A tyrosine on a loop, its aromatic ring next in sequence to a lysine, marks this site on bile acid 7alpha-dehydratase from Clostridium scindens. A 63-residue minibinder was mutated against this target, and each variant was compared with the baseline, the best design up to that point. All structures and binding outcomes here were predicted by computer, not measured.

Target sequence: MTLEERVEALEKELQEMKDIEAIKELKGKYFRCLDGKMWDELETTLSPNIVTSYSNGKLVFHSPKEVTDYLKSSMPKEEISMHMGHTPEITIDSETTATGRWYLEDRLIFTDGKYKDVGINGGAFYTDKYEKIDGQWYILETGYVRIYEEHFMRDPKIHITMNMHK

Starting binder: MPENWQDAMQALSENAVVMPDEELRATLAVVAADPSMKELMEGFLDEDGDFDLAGARHHFRPR

Backbone model:
Amino acid sequence: MTLEERVEALEKELQEMKDIEAIKELKGKYFRCLDGKMWDELETTLSPNIVTSYSNGKLVFHSPKEVTDYLKSSMPKEEISMHMGHTPEITIDSETTATGRWYLEDRLIFTDGKYKDVGINGGAFYTDKYEKIDGQWYILETGYVRIYEEHFMRDPKIHITMNMHK
Amino acid sequence: MPENWQDAMQALSENAVVMPDEELRATLAVVAADPSMKELMEGFLDEDGDFDLAGARHHFRPR
């Protein structure tokens, strides 16, 4: 292996490490925007080529706008959410494609309406595909398989004393 | 059709948004028939005591 070949190999490895960190930041931005209900900024994390399905392929979306509109309608202000992604396993599949697996830990609290005082806690495995367009990474596909989910009535003595969406 | 409340709850979590009305109503009924789930399922009833299908779809949306 020549010195030039070694330098090229190291540059490739460095770029892959940079891409992995960028994808971690991308997914973090997705969750922050989702929980903060920052729908316009959330849309910027999604590839214009996104194809995402839920419910075993029965609910399918083909644009960032369709995805964010669905999430917006699903996540009204009376629904507090926290989606926390952990311990990613990210593979750079090519210069422009990657896959990721994440643990999800999530919490939902309904603060008003028919489900007032219901809580949902759970965990899931995300499987994502990412693509790089003009030097920027986007979520191309995202979906999860539930590990567990618990639904409960919150103790009425436990008060929510701060809610960013109020 | 799920045979127990656990399979019914899983089906709701996975598919409630896209279930036809008849299937959704039957699935909710399986959950509601179990005594341990009765209190939780009371929130899924409308003013007439029937299942609130639109509310249930909203509640079980993928997140």

The first variant combined M9->Y and N15->L in binder helix 1 with F44->L in helix 3. The starting binder had no reliable placement on the target, so its residues had no assignable contacts. Computed binding went down, and the placement stayed uncertain.

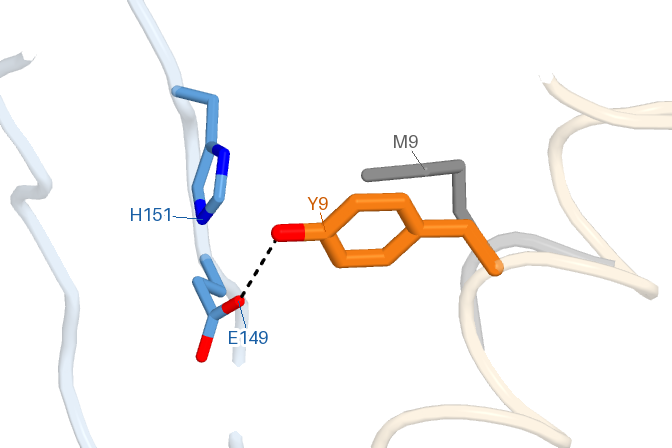
M9->Y near target E149 and H151, with the old side chain gray, the new one orange and target residues blue. Here and below, any dashes link polar atoms that lie close in one sampled model; the text goes by what most predictions agree on, which may be fewer bonds.

Next came E14->H in helix 1, L45->Y in a loop and G55->Y in helix 4, again without known partners. These mutations were predicted to destabilize the complex, and no dependable structure showed why.

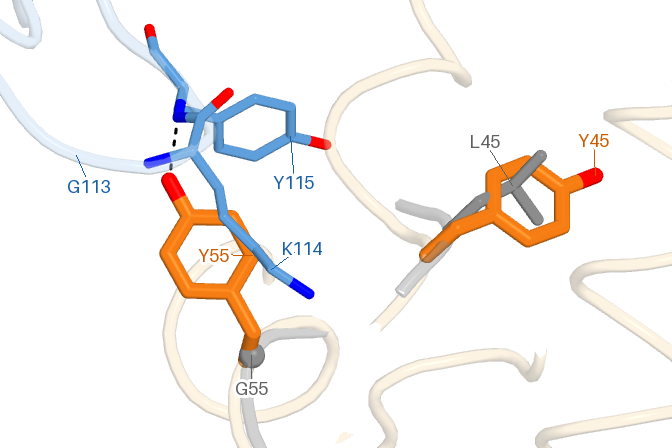
G55->Y and L45->Y with target G113, K114 and Y115.

S13->A in helix 1, L40->Y in helix 3 and R63->H at the C-terminus were tried on the same unplaced binder. Computed binding hardly moved, and the binding mode remained unresolved.

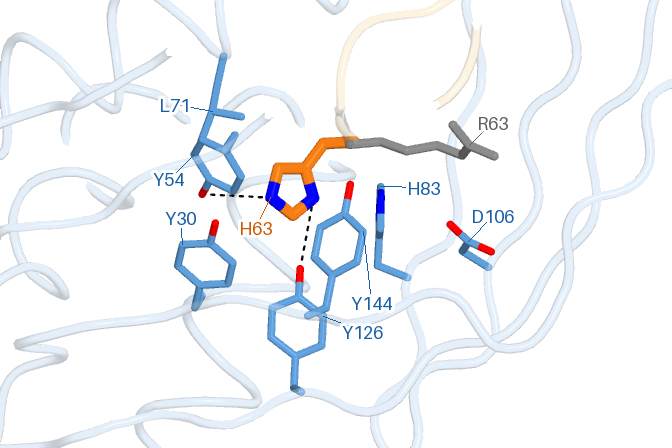
R63->H among target residues including Y54, H83 and Y144.

A11->E added a charge to helix 1, while F44->Y added a hydroxyl to helix 3. The pair lowered computed binding, still with no trustworthy contacts to interpret.

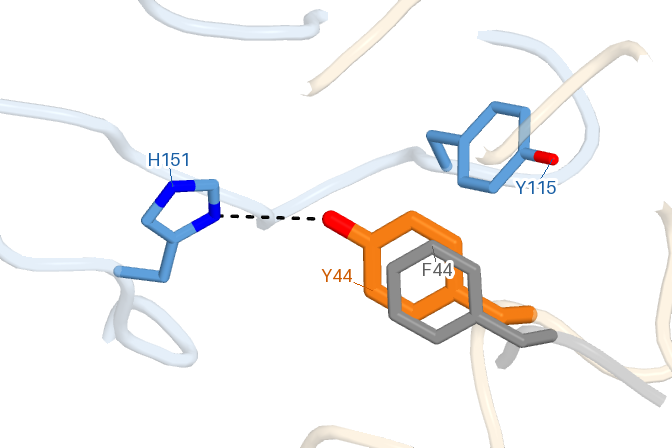
F44->Y with target Y115 and H151.

Another variant joined H59->L in helix 4 to R63->H. Predicted stability was about the same, and the binder again failed to settle.

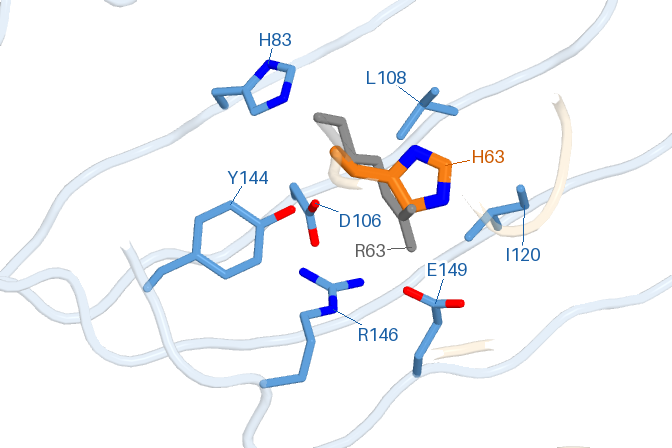
R63->H with target residues including H83, D106 and L108.

H58->L and F60->W in helix 4 were then combined with R63->Q. Computed binding fell, for reasons the uncertain structure could not reveal.

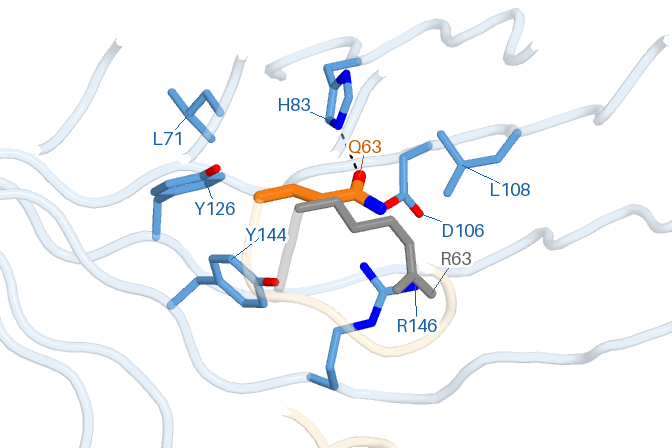
R63->Q with target residues including H83, Y126 and Y144.

H58->K and H59->F replaced the neighboring histidines of helix 4 in the starting design. The pair was predicted to stabilize the complex and became the baseline. The binder now had a defined position: its F59 lay against target F110, Y115, V118, I120 and H151, while its K58 only grazed target S73. An aromatic ring plausibly suited this largely hydrophobic patch better than polar histidine or the leucine tried earlier, although neither mutation was tested alone.

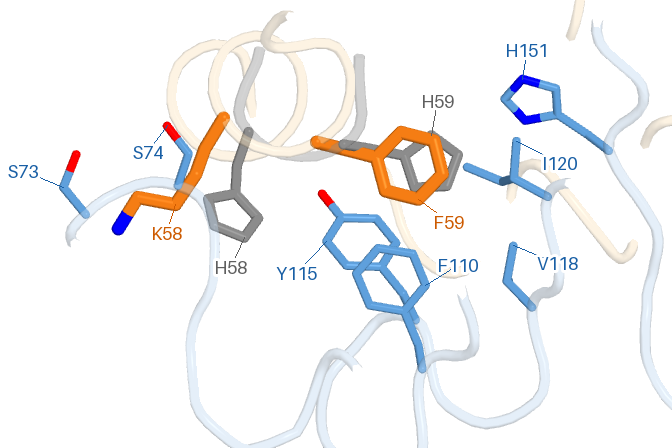
H59->F and H58->K with target S73, F110, Y115, V118, I120 and H151.

L40->R and G43->M followed in helix 3, where L40 had rested on target V118, H151 and M153, and G43 had brushed target K114 and Y115. Computed binding went down, and the defined placement was lost. A charge on a hydrophobic surface, added bulk beside the target loop, or both may have been responsible.

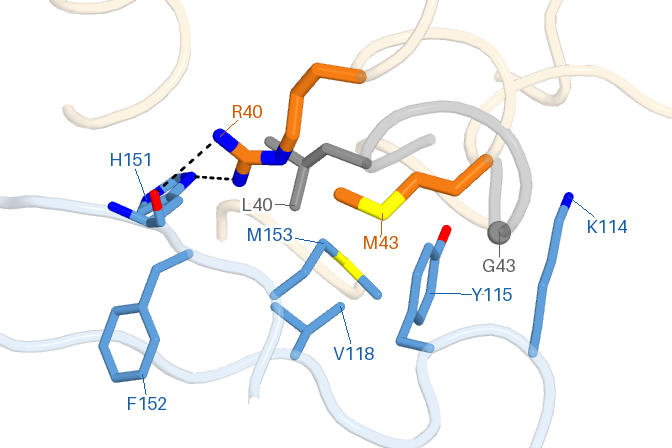
L40->R and G43->M with target K114, Y115, V118 and H151 to M153.

F44->Q replaced a helix 3 ring that touched target Y115. Alongside it, R61->A shortened a tail residue that contacted target Y70 and S74 and hydrogen-bonded to S73 and S74. Computed binding went up, and both mutations were kept. Binder Q44 still met target Y115 and A61 still met Y70. Binder V17 and V18 gained contact with target L59, while binder R63 traded its hydrogen bond to target S74 for packing and left L108. The hydrogen bonds of R61 were apparently dispensable, perhaps because the binder could settle differently without them.

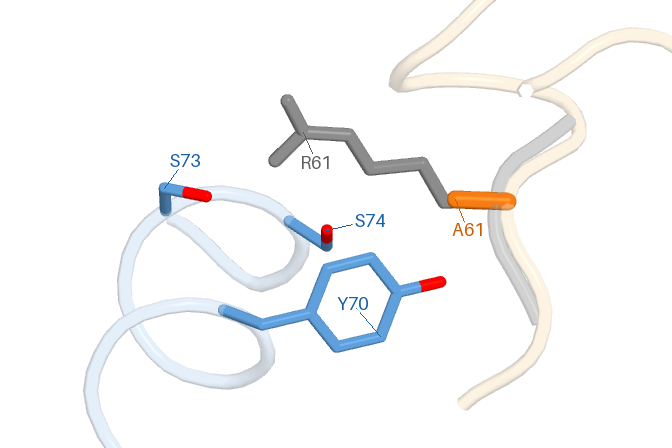
R61->A with target Y70, S73 and S74.

The next variant carried P20->S in a loop and T27->N in helix 2, neither position in steady contact, plus L45->R, where leucine had skimmed target K114. Predicted stability was essentially unchanged, so the baseline stood. The new residues stayed peripheral, which probably explains the indifference, though binder P62 gained contact with target Y70 and binder G43 lost a backbone hydrogen bond to K114.

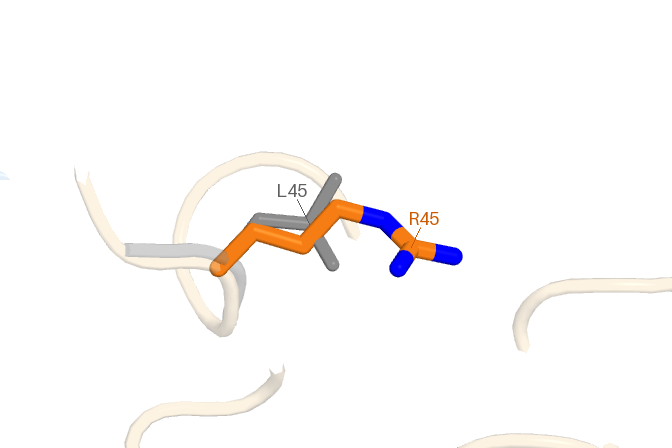
L45->R, with no target residue near enough to draw.

M9->T, D46->W and P62->A came together. Binder M9 had leaned on target H151, and loop residue D46 had no steady partner. In the tail, P62 had nestled against target Y54 and Y144, its backbone hydrogen-bonded to Y70. Computed binding dropped sharply. A62 kept those partners and W46 found none, but T9 lost H151. Binder S13, E39 and L40 also lost contacts with target E149, M153 and H151, respectively. Shortening the methionine may have loosened the hold on that strand, though losing proline's rigidity could also have mattered.

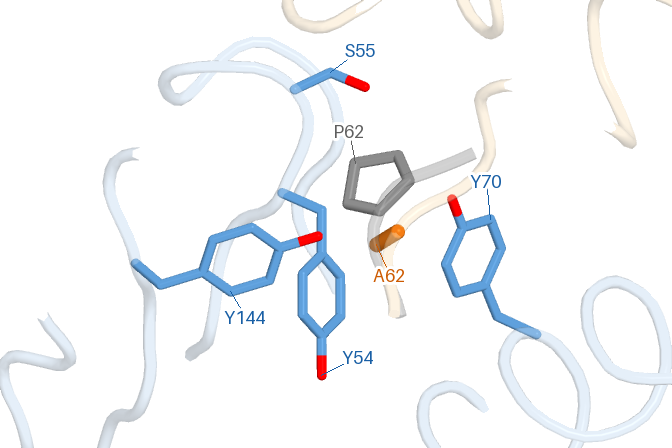
P62->A with target Y54, S55, Y70 and Y144.

V17->A trimmed a loop residue lying on target L59, and was joined by L45->R near target K114 and A54->E at a noncontacting position in helix 4. Computed binding stayed about level. Binder A17 only brushed target L59 and Y70, R45 remained marginal and E54 found no partner. Gains and losses around the binder's tail may have canceled out.

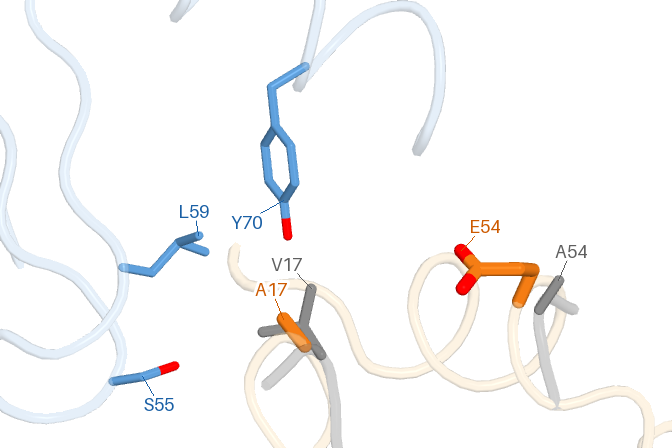
V17->A and A54->E with target S55, L59 and Y70.

In helix 3, E39->M changed a residue touching target M153, and G43->D changed the glycine whose backbone bonded to target K114. This variant was predicted to destabilize the complex severely. Both contacts survived and D43 reached target Y115, but binder L40 lost target M153 and binder A61 lost target Y70. A side chain at position 43 may have nudged the helix out of place.

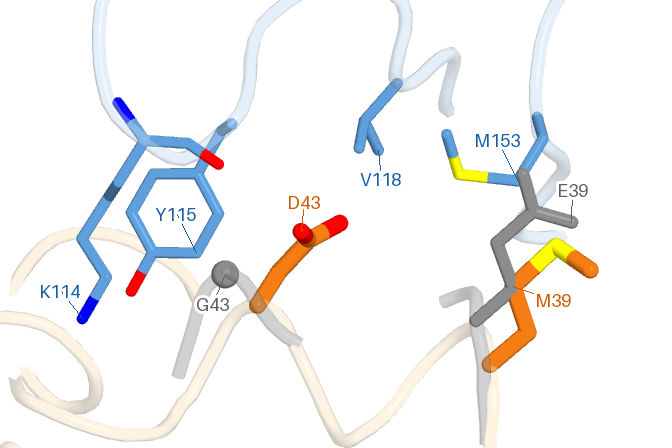
G43->D and E39->M with target K114, Y115, V118 and M153.

V17->A, at the contact with target L59, was then paired with T27->N, away from the interface. There was no appreciable change in computed binding. Alanine again barely reached L59, while binder V18 gained target S55, suggesting that valine at position 17 was expendable.

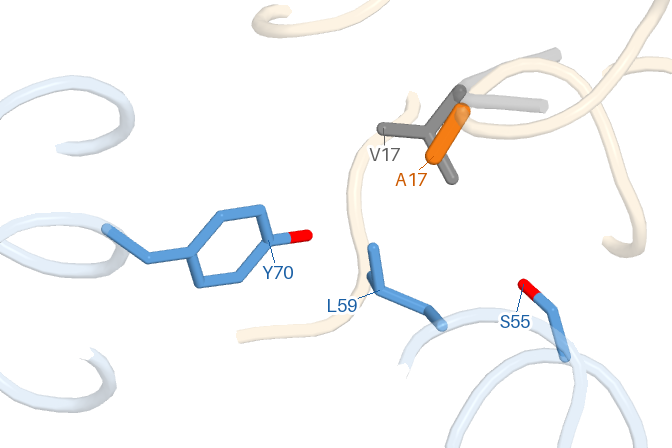
V17->A with target S55, L59 and Y70.

L40->W and G43->F put large rings into helix 3, where leucine had covered target V118, H151, F152 and M153 and glycine had bonded to K114. Computed binding fell steeply. W40 kept the same partners, and F43 added packing against target Y115, V118 and M153. However, binder M9, V18 and E39 lost target H151, L59 and M153, respectively. The extra bulk probably made local contacts at the expense of the wider fit.

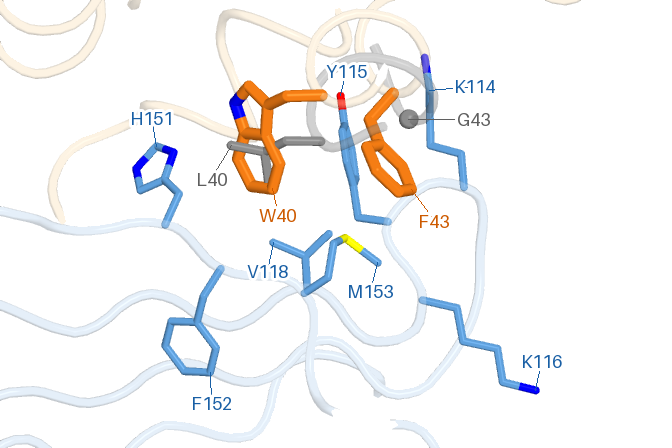
L40->W and G43->F with target K114 to K116, V118 and H151 to M153.

V17->A and L45->R, beside target L59 and K114 respectively, were combined with E42->K at a helix 3 position without a steady partner. Computed binding rose slightly, making this the baseline. A17 and R45 touched the target only lightly, and K42 had no steady contact. Binder R63 regained target L108 and swapped packing on S74 for a hydrogen bond to its backbone, while binder P62 lost its bond to target Y70. Earlier variants with V17->A and L45->R had made little difference, hinting at a role for the charge reversal, but the contacts did not clearly explain the gain.

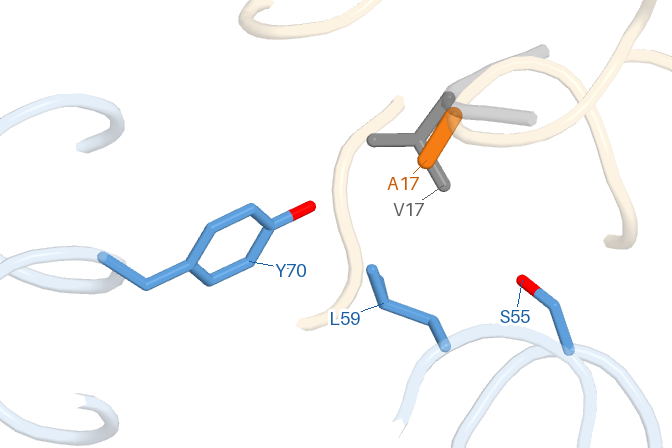
V17->A beside target S55, L59 and Y70.

That variant was the best overall, with computed binding far above the start and a moderately confident predicted interface. It carried V17->A, E42->K, F44->Q, L45->R, H58->K, H59->F and R61->A.

Final binder: MPENWQDAMQALSENAAVMPDEELRATLAVVAADPSMKELMKGQRDEDGDFDLAGARKFFAPR

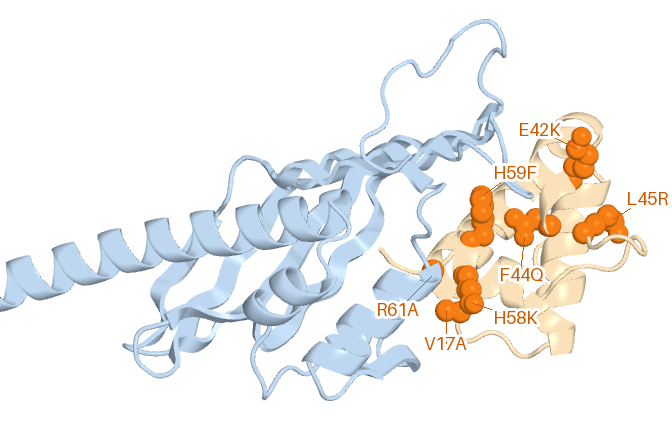
The final complex, with the target pale blue, the binder pale orange and side chains that differ from the start as orange spheres.

The predictions favored a phenylalanine at binder position 59, set against target F110, Y115, V118, I120 and H151. They also favored keeping the aliphatic binder residues M9 and L40 on the strand around target H151. At the target loop, binder G43 and G55 made backbone hydrogen bonds to K114 and Y115, and acidic binder D52 formed a salt bridge with K114. In the binder's tail, alanine sufficed at 61, P62 lay among target tyrosines, and R63 formed a salt bridge with target E79. Binder positions 17, 27 and 45 tolerated change. The predictions disfavored variants that replaced the binder's G43, put arginine or tryptophan at 40, or shortened M9, although each of those changes came with other mutations.